# Covering a helix, a strand and a loop: a nanobody on UPF0102 protein E6G48_01205

The surface covered here belongs to UPF0102 protein E6G48_01205, from an actinomycete; the chain shown may be one domain of it. It combines the leucine-and-arginine face of a helix, a greasy strand beside it, and loops that offer exposed backbone and a few charges. A binder therefore has to satisfy oily patches and polar groups that lie close together. The binder is a nanobody, a single antibody domain whose three variable loops (CDR1, CDR2 and CDR3) do most of the touching.

No bench experiment stands behind this account: the structures and the effects on binding alike are a model's predictions.

Residues are numbered sequentially along each chain shown, not by an antibody scheme.

Target sequence: MSEARQRLGRAAEALVADSLERRGMRIVARNARTSAVRGEIDLIALDGRALVFVEVKALRAGSVSGPERPAIAVGHRKRQRLRLLALAWLRDHDGSLPPHGALRFDVVGLRLDPGGRAIEWEHLREAC

Starting nanobody: EVQLVESGGGLVQAGGSLRLSCVASGITSDLFAMAWYRQPPGNERDWVATIIGGSTYYADSVKGRFTVSRDNAKNTLYLQMNSLEPEDTATYYCWDFQNAIWGQGTLVTVSS

Predicted complex (target, then binder):
């Protein structure tokens, strides 16, 4: 993973976190790790009664090696792995979860220009 | 292949009780994060209850009347519904968060 790609990902996560907070969601955790499953959950947030696990995907403007839409870059196997991470996080916090009701898994896709400005933005909410 | 099959729905008079079952087949998990939803006729699907590990959560409209539980030995999720009201009329679905699957639904009709 190149350093430029890492900076792209971190910048995108910050933009998404700010956007979610302005929309009234509360960020519960960022870059959350779990005891049982390797990897990180980009963002965990409360959206009213929903506990939301958020995957952030960013592409650079002019990229030719990825899908046309950043959110589509989170395919079936990635979503399945992210569900495993979310479950592991829930097990780690069993008995200490924030008040919530439904569980939800969201994807936010961004395309960033060289100045770090989002020129594409897509928030996919899963209905569950 | 993972499947969820709901049962136990039917016609019941207001004030009555029903117990719904959701039997999971092909699942190797312990039903750790499961939920019940319902879809009233002509309306969107609404969240009813969630069970995560040892904790349970309920929509305000059913709190105190409905109880979600599971029996891992039978691979079954339950919804005990007491003091039923006509507004509880809906098709009830179970949901498995790990596998991202819905059951087929079971219809509950509450008559006044």
């Amino acid at each position: 993973m190149s350093e430029a790609r890492q900076r792209l990902g971190r910048a995108a996560e910050a933009l998404v976190a700010d956007s979610l907070e302005r929309r009234g969601m509360r960020i519960v955790a960022r870059n959350a790790r779990t005891s049982a499953v390797r990897g990180e959950i980009d963002l965990i947030a409360l959206d009213g009664r929903a506990l939301v696990f958020v995957e952030v995907k960013a592409l650079r403007a002019g990229s030719v090696s990825g899908p046309e839409r950043p959110a589509i870059a989170v395919g079936h196997r990635k979503r399945q792995r992210l569900r495993l991470l979310a479950l592991a996080w829930l097990r780690d916090h069993d008995g200490s979860l924030p008040p919530h009701g439904a569980l939800r898994f969201d994807v936010v896709g961004l395309r960033l220009d060289p100045g770090g400005r989002a020129i594409e933005w897509e928030h996919l909410r899963e209905a569950c | 292949e993972v499947q969820l099959v709901e049962s136990g729905g039917g016609l019941v008079q207001a004030g009555g009780s029903l117990r719904l079952s959701c039997v999971a087949s092909g699942i190797t998990s312990d039903l750790f994060a499961m939920a019940w939803y319902r879809q009233p006729p002509g309306n969107e699907r609404d969240w009813v209850a969630t069970i995560i590990g040892g904790s349970t959560y309920y929509a305000d409209s059913v709190k105190g009347r409905f109880t979600v539980s599971r029996d891992n030995a039978k691979n079954t999720l339950y919804l005990q519904m007491n003091s039923l009201e006509p507004e509880d009329t809906a098709t009830y679905y179970c949901w498995d968060f790990q596998n991202a699957i819905w059951g087929q639904g079971t219809l509950v009709t509450v008559s006044s």

In the starting design, binder D30 (CDR1) formed a salt bridge with target R91, and F32 lay against target L90 and R91. In CDR2, I52 sat among target L90, L97 and L103, while the side chain of T50 hydrogen-bonded to the backbone of target G101. In CDR3, F97 filled a pocket lined by target F53, A86, L87 and L103. The framework helped too: D60 paired with target R49, W47 covered G101 and A102, and Y37 and W102 met C128.

Each design below was compared with the best design so far, and replaced it only if predicted to be better.

## W to I at position 95, F to Q at 97, A to Q at 100

All three substitutions fell in CDR3. W95 only grazed target C128, F97 filled the pocket described above, and A100 rested on target R83. The combination is predicted to be damaging, and the starting design remained the best. I95 held no lasting contact. Q97 gained a side-chain hydrogen bond to the backbone of target L103 but kept only L103 of its former packing partners, and Q100 made only slight contact with F105 and C128. Probably the polar Q97 filled the greasy pocket less well than the ring had, though the other two changes may have contributed.

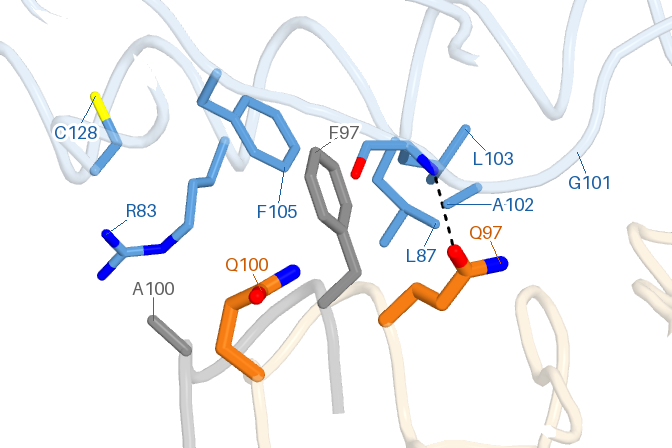
Binder F97Q and A100Q, with the old side chains in gray, the new ones in orange and target residues including R83, L87, L103 and C128 in blue. In every panel, a dashed line is a polar contact in that particular model; the discussion ignores those that don't recur across predictions.

## T to I at position 50, Y to R at 58

Both residues are in CDR2. The T50 side chain hydrogen-bonded to the backbone of target G101, and the backbone of Y58 hydrogen-bonded to target R49. This design is predicted to be severely damaging, so it was dropped. The model gave no reliable placement, leaving no new contacts to interpret. Isoleucine cannot make a side-chain hydrogen bond as threonine did, which may have mattered, but the pair was not separated.

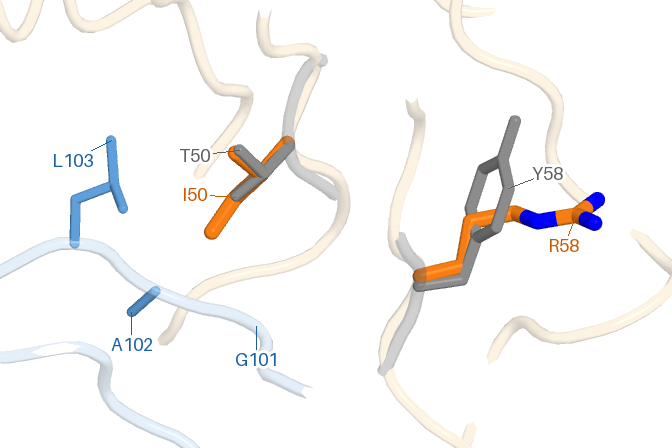
Binder T50I and Y58R laid onto the earlier design's pose, near target G101, A102 and L103.

## D to E at position 30, G to R at 53, Q to F at 98

D30 held the salt bridge to target R91. G53, in CDR2, made only a marginal contact with target D94. Q98, in CDR3, hydrogen-bonded through its backbone to target R83 and leaned on L87. Together the substitutions are predicted to be severely damaging, and the best design so far was unchanged. No dependable pose emerged. Glutamate keeps aspartate's charge and is merely longer, so loss of charge at position 30 cannot be the explanation; which change did the harm is unresolved.

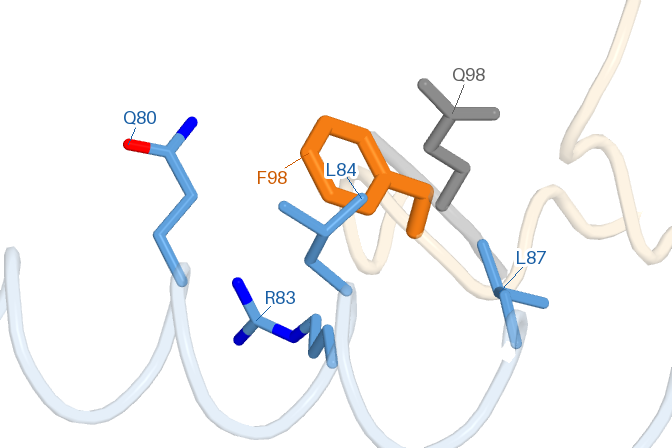
Binder Q98F, beside target Q80, R83, L84 and L87.

## F to Q at position 32, W to F at 95

F32 lay on target L90 and R91, and W95 lightly touched C128. The design is predicted to be severely damaging and was not kept. The new residues could not be placed with any certainty. Glutamine lacks both the ring and the greasy character of phenylalanine, a likely handicap beside L90, although the change at position 95 came with it.

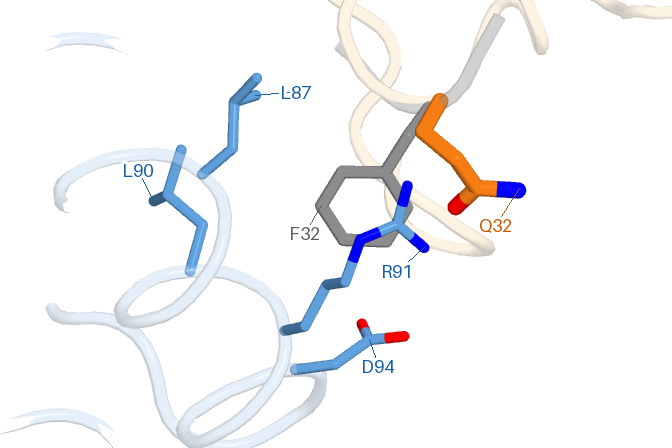
Binder F32Q laid onto the earlier design's pose, near target L87, L90, R91 and D94.

## I to Y at position 52, F to W at 97

I52 was buried against target L90, L97 and L103, and F97 against F53, A86, L87 and L103. This pair is predicted to be tolerated, with binding about the same, so the starting design stayed in place. Y52 kept L90 and L103, lost L97, and gained both packing and a hydrogen bond with target H100. W97 kept all its old partners, added R83, and hydrogen-bonded through its side chain to the backbone of L103. Both newcomers are aromatic and can also hydrogen-bond, which may be why these largely greasy sites accepted them.

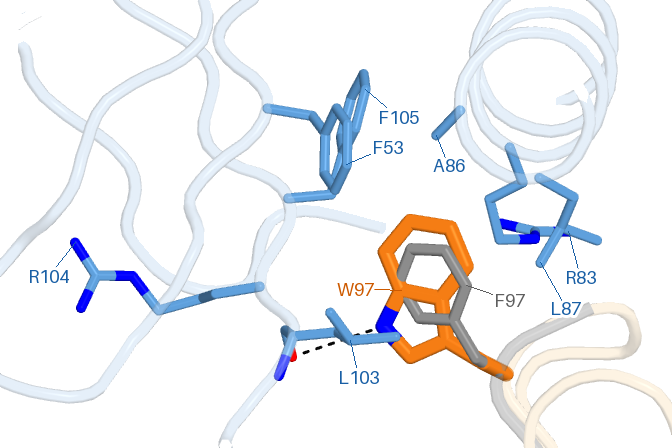
Binder F97W, among target F53, R83, L87, L103 and F105.

## Y to R at position 58, F to Y at 97

Y58 contributed a backbone hydrogen bond to target R49, and F97 still occupied its greasy pocket. The design is predicted to be advantageous and became the new best, carrying R58 and Y97 forward. R58 kept the backbone bond to R49. Y97 packed on target L103 and C128, its side chain hydrogen-bonded to the backbone of L103, and its backbone hydrogen-bonded to R83. Tyrosine's blend of ring and hydroxyl plausibly suits a site that is part oily and part polar, but the share owed to R58 is unknown.

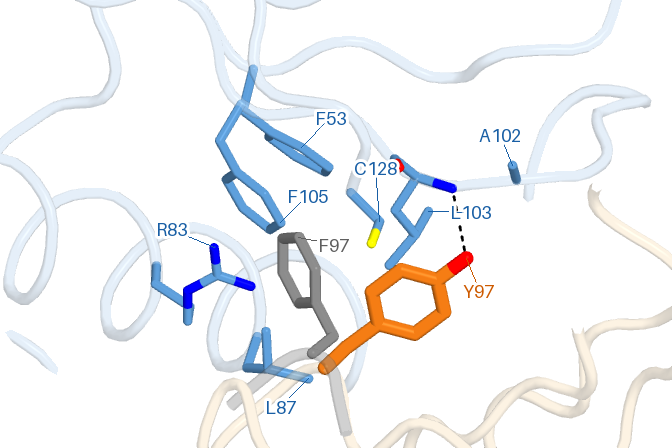
Binder F97Y, near target R83, L87, L103, F105 and C128.

## D to S at position 30, Y to H at 97

D30 was paired with target R91, while Y97 held its two hydrogen bonds, to R83 and the L103 backbone, and packed on L103 and C128. The result is predicted to be severely damaging, and the design with R58 and Y97 stayed the best. No trustworthy pose was found. Serine carries no charge, so it could not replace the salt bridge to R91; histidine at position 97 may have added to the loss.

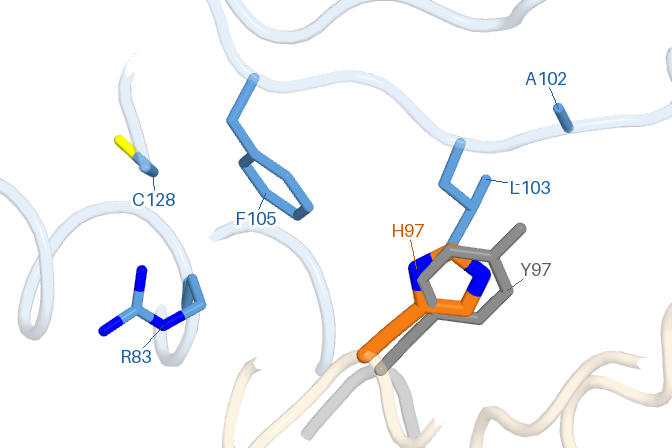
Binder Y97H, near target R83, A102, L103, F105 and C128.

## Y to L at position 97, Q to W at 98

These neighbors in CDR3 did different jobs: Y97 combined hydrogen bonds with packing, and Q98 rested on target L87. The double substitution is predicted to be severely damaging and was set aside. The model offered no contacts that could be relied on. Leucine is greasy but has neither a ring nor a hydroxyl, so it probably could not do all that tyrosine did, while the bulk of W98 is a second suspect.

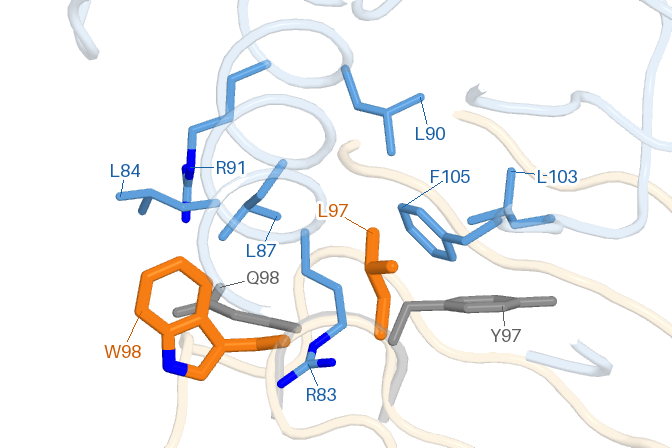
Binder Y97L and Q98W, near target R83, L84, L87, L90 and L103.

## F to E at position 32, R to K at 58

By now F32 packed on target L87 as well as L90 and R91, and R58 bonded to R49 through its backbone. The design is predicted to be severely damaging, leaving the best design so far as it was. Its pose was too uncertain to read. A negative charge might seem welcome near R91, but glutamate is poorly matched to the two leucines, a probable cost that the attraction did not visibly repay.

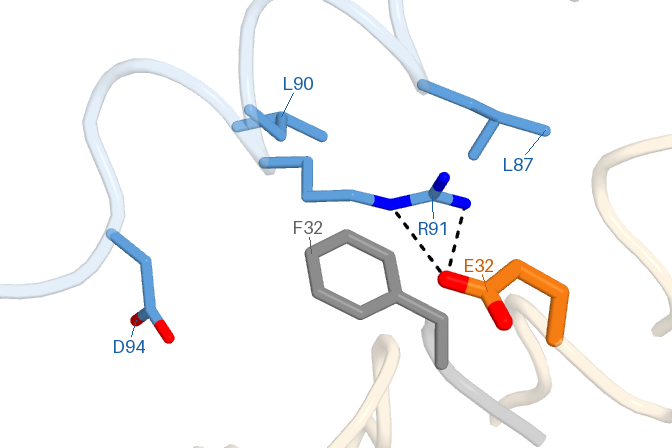
Binder F32E, near target L87, L90, R91 and D94.

## G to R at position 53, Y to N at 97

G53 just reached target D94, and Y97 made its hydrogen bonds and packing around R83, L103 and C128. This design is predicted to be severely damaging and was dropped. The binder shifted to a different pose: R53 formed a salt bridge with target E21 but sat near the like charge of target R30, and N97 packed on L15 and hydrogen-bonded through its side chain to the backbone of G116. Asparagine, small and without a ring, probably could not hold the original site, though R53 may have helped to pull the binder away.

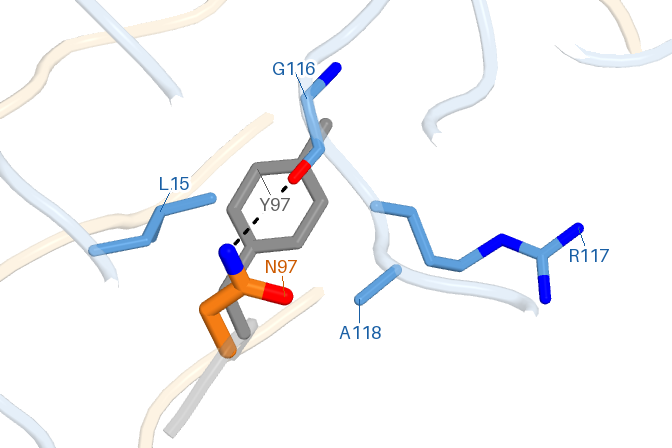
Binder Y97N, with the old binder laid onto the new pose, near target L15, G116, R117 and A118.

## A to G at position 33, I to L at 52

A33, in CDR1, brushed target L87, and I52 packed on L90 and L103. The pair is predicted to be severely damaging, and nothing was carried forward. L52 still touched L90 and L103, but G33 had no lasting contact, and T50 lost its hydrogen bond to the backbone of G101. Elsewhere, S55 gained a hydrogen bond to D94, and Q98 bonds with R83 and packing on L84. The contacts do not fully account for so large a predicted loss.

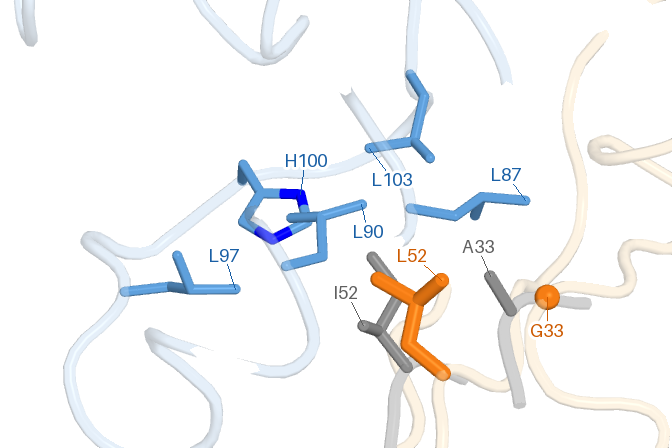
Binder I52L and A33G, near target L87, L90, L97, H100 and L103.

## F to D at position 32, G to Q at 53, Y to M at 97

F32 covered target L87, L90 and R91, G53 skimmed D94, and Y97 joined R83, L103 and C128. The triple substitution is predicted to be severely damaging, and the best design so far held its place. No firm pose resulted. Aspartate puts a charge where a greasy ring had met leucines, a likely penalty, but methionine's loss of the tyrosine hydroxyl is an equally open possibility.

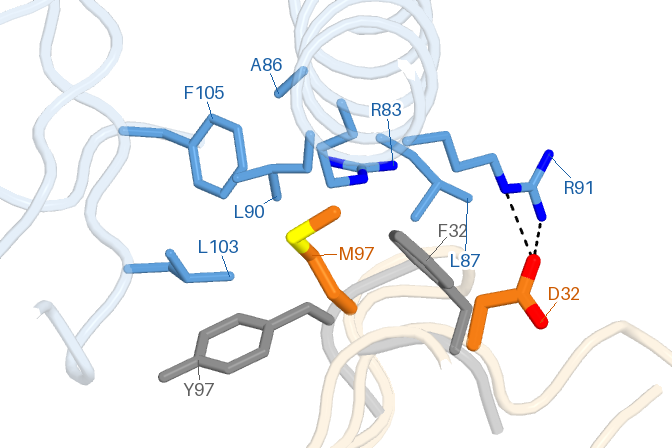
Binder Y97M and F32D, near target R83, L87, L90, R91 and L103.

## D to E at position 30, G to P at 53, Y to W at 57

D30 paired with target R91, G53 lay at the edge of D94, and Y57, in CDR2, packed on H100. The design is predicted to be severely damaging and was not adopted. Again the modelled placement was unreliable. Proline is far stiffer than glycine and may have disturbed CDR2, but neither the bulkier W57 nor the longer E30 can be cleared.

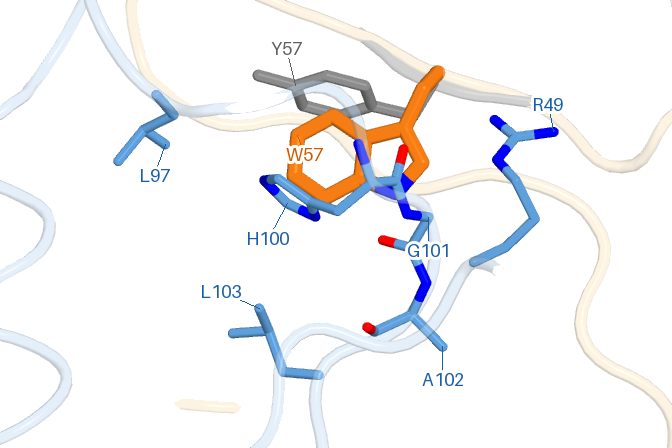
Binder Y57W laid onto the earlier design's pose, near target R49, L97, H100 and G101.

## F to Y at position 32, Y to V at 97

F32 packed on target L87, L90 and R91; Y97 supplied two hydrogen bonds along with its packing. The exchange is predicted to be severely damaging, and the previous best was retained. Y32 kept only R91. V97 packed on L87, L103 and F105 but made neither hydrogen bond, while G54 lost its backbone bond to D94. Q98 gained a backbone bond to R83 and contact with L84. Valine has no side-chain group to bond with the L103 backbone, which probably contributed.

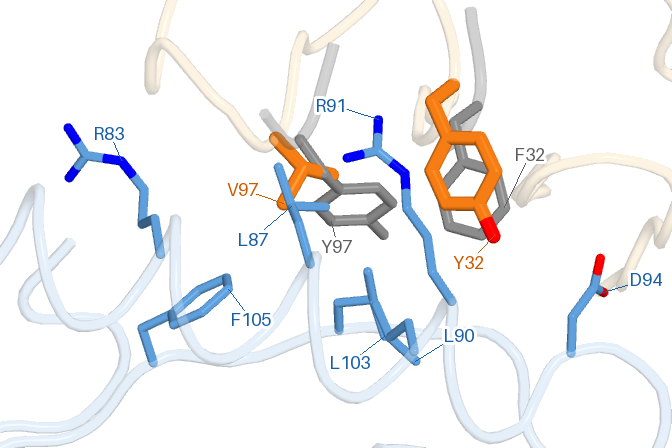
Binder Y97V and F32Y, near target R83, L87, L90, R91 and L103.

## F to L at position 32, I to G at 52

F32 and I52 both lay against target L90, with F32 also reaching L87 and R91, and I52 reaching L103. Their joint replacement is predicted to be severely damaging, so both original residues stayed. The model could not place the design securely. Glycine has no side chain to fill the space isoleucine occupied, a probable loss of greasy contact, with L32 as a possible accomplice.

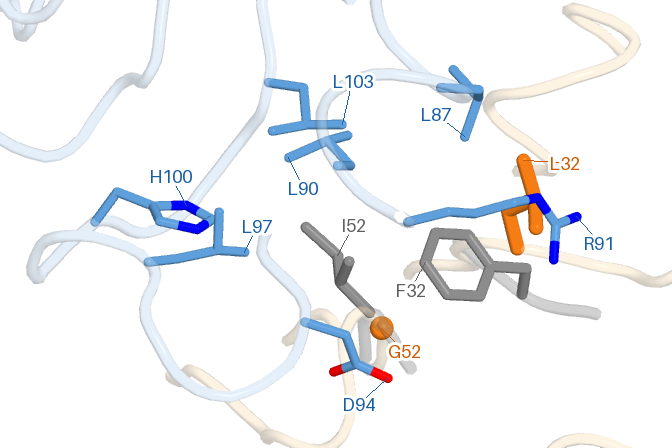
Binder F32L and I52G laid onto the earlier design's pose, near target L87, L90, R91, L97 and L103.

## F to I at position 32, R to Y at 58

F32 covered target L87, L90 and R91, and the backbone of R58 bonded to R49. The design is predicted to be severely damaging and was discarded. I32 kept only R91, Y58 had slight contact with R49, and both the D30 salt bridge to R91 and the G54 backbone bond to D94 disappeared. S55 gained a hydrogen bond to D94, and Q98 touched L84. Isoleucine is greasy but has no flat ring, which may be why it covered the helix less fully.

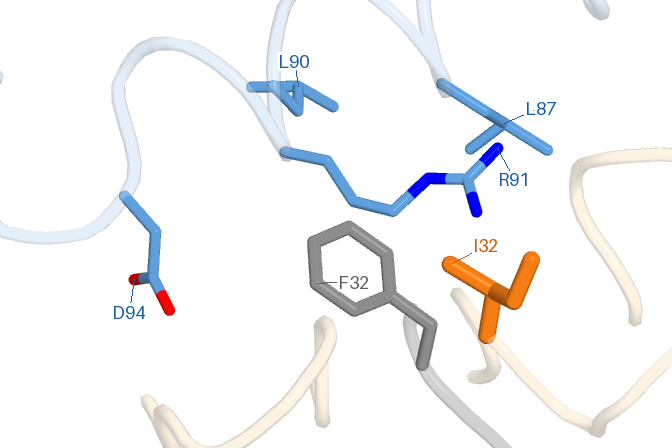
Binder F32I, near target L87, L90, R91 and D94.

## Y to S at position 57, R to Y at 58, A to P at 100

Y57 packed on target H100, R58 used its backbone to bond to R49, and A100 rested on R83. The trio is predicted to be advantageous and became the new best. S57 exchanged ring packing for a side-chain hydrogen bond to the backbone of H100. Y58 was left with a slight touch on R49, P100 still packed on R83, and I52 regained L97, while Q98 lost L87. A small hydroxyl side chain may suit the exposed backbone at H100, but the three changes were not tested apart.

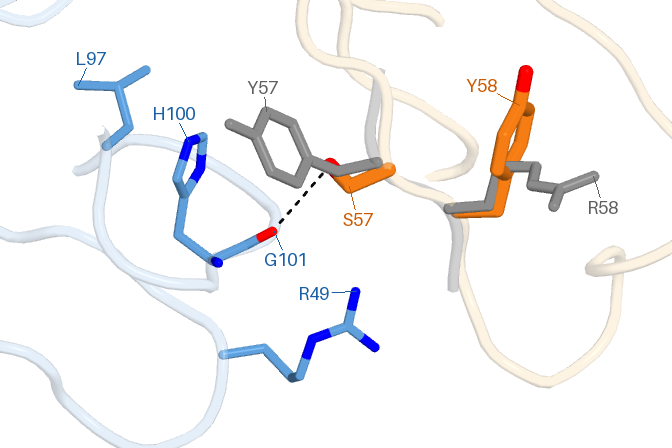
Binder Y57S and R58Y, near target R49, L97, H100 and G101.

## The final design

That last design was the best overall, and is predicted to be far better than the start. It differs from the starting nanobody by Y to S at position 57, F to Y at 97 and A to P at 100; position 58 returned to its original tyrosine.

Final nanobody: EVQLVESGGGLVQAGGSLRLSCVASGITSDLFAMAWYRQPPGNERDWVATIIGGSTSYADSVKGRFTVSRDNAKNTLYLQMNSLEPEDTATYYCWDYQNPIWGQGTLVTVSS

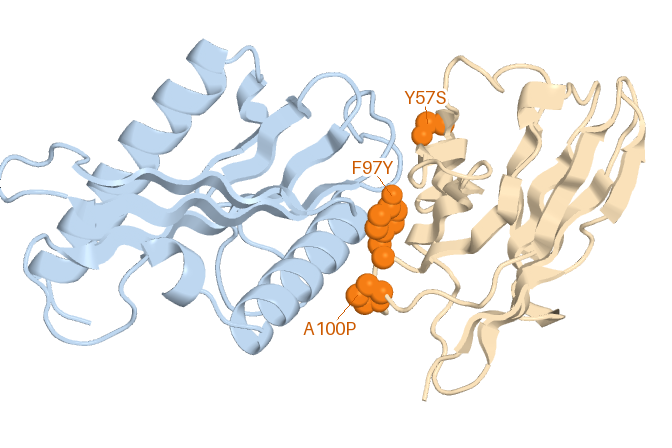
The whole final complex, with the target in pale blue, the binder in pale orange and the side chains that differ from the start as orange spheres.

## What this target wants from a binder

On the helix, the predictions favor phenylalanine at binder position 32, against target L90 and R91. Polar, charged and aliphatic replacements, and even tyrosine, all came with large predicted losses, though always alongside another change. Aspartate at position 30 is favored opposite R91; serine and the longer glutamate both appeared only in severely damaging combinations.

At position 97, the predictions favor an aromatic side chain that can also hydrogen-bond to the L103 backbone. Tyrosine appeared in the advantageous designs and tryptophan in a tolerated one. Glutamine made that bond too, yet its design was predicted to be worse, so the bond alone seems insufficient. Smaller or ringless residues, and histidine, are best avoided there.

In CDR2, position 52 needs a side chain that fills the space near L90 and L103: isoleucine served well and tyrosine was tolerated, whereas leucine and glycine came in damaging pairs. Threonine at position 50 is worth keeping for its bond to the G101 backbone; the R58 that accompanied its loss later appeared in an advantageous design, which deepens suspicion of isoleucine at 50. Glycine at 53 is the cautious choice, since arginine, glutamine and proline all appeared in severely damaging designs. Serine at 57 and proline at 100 are favored as part of one successful set, not as proven individual gains.

Position 58 looks more flexible, as both tyrosine and arginine occurred in advantageous designs. Framework D60, opposite R49, and W47, over G101 and A102, were never varied, so the sensible course is to leave them alone.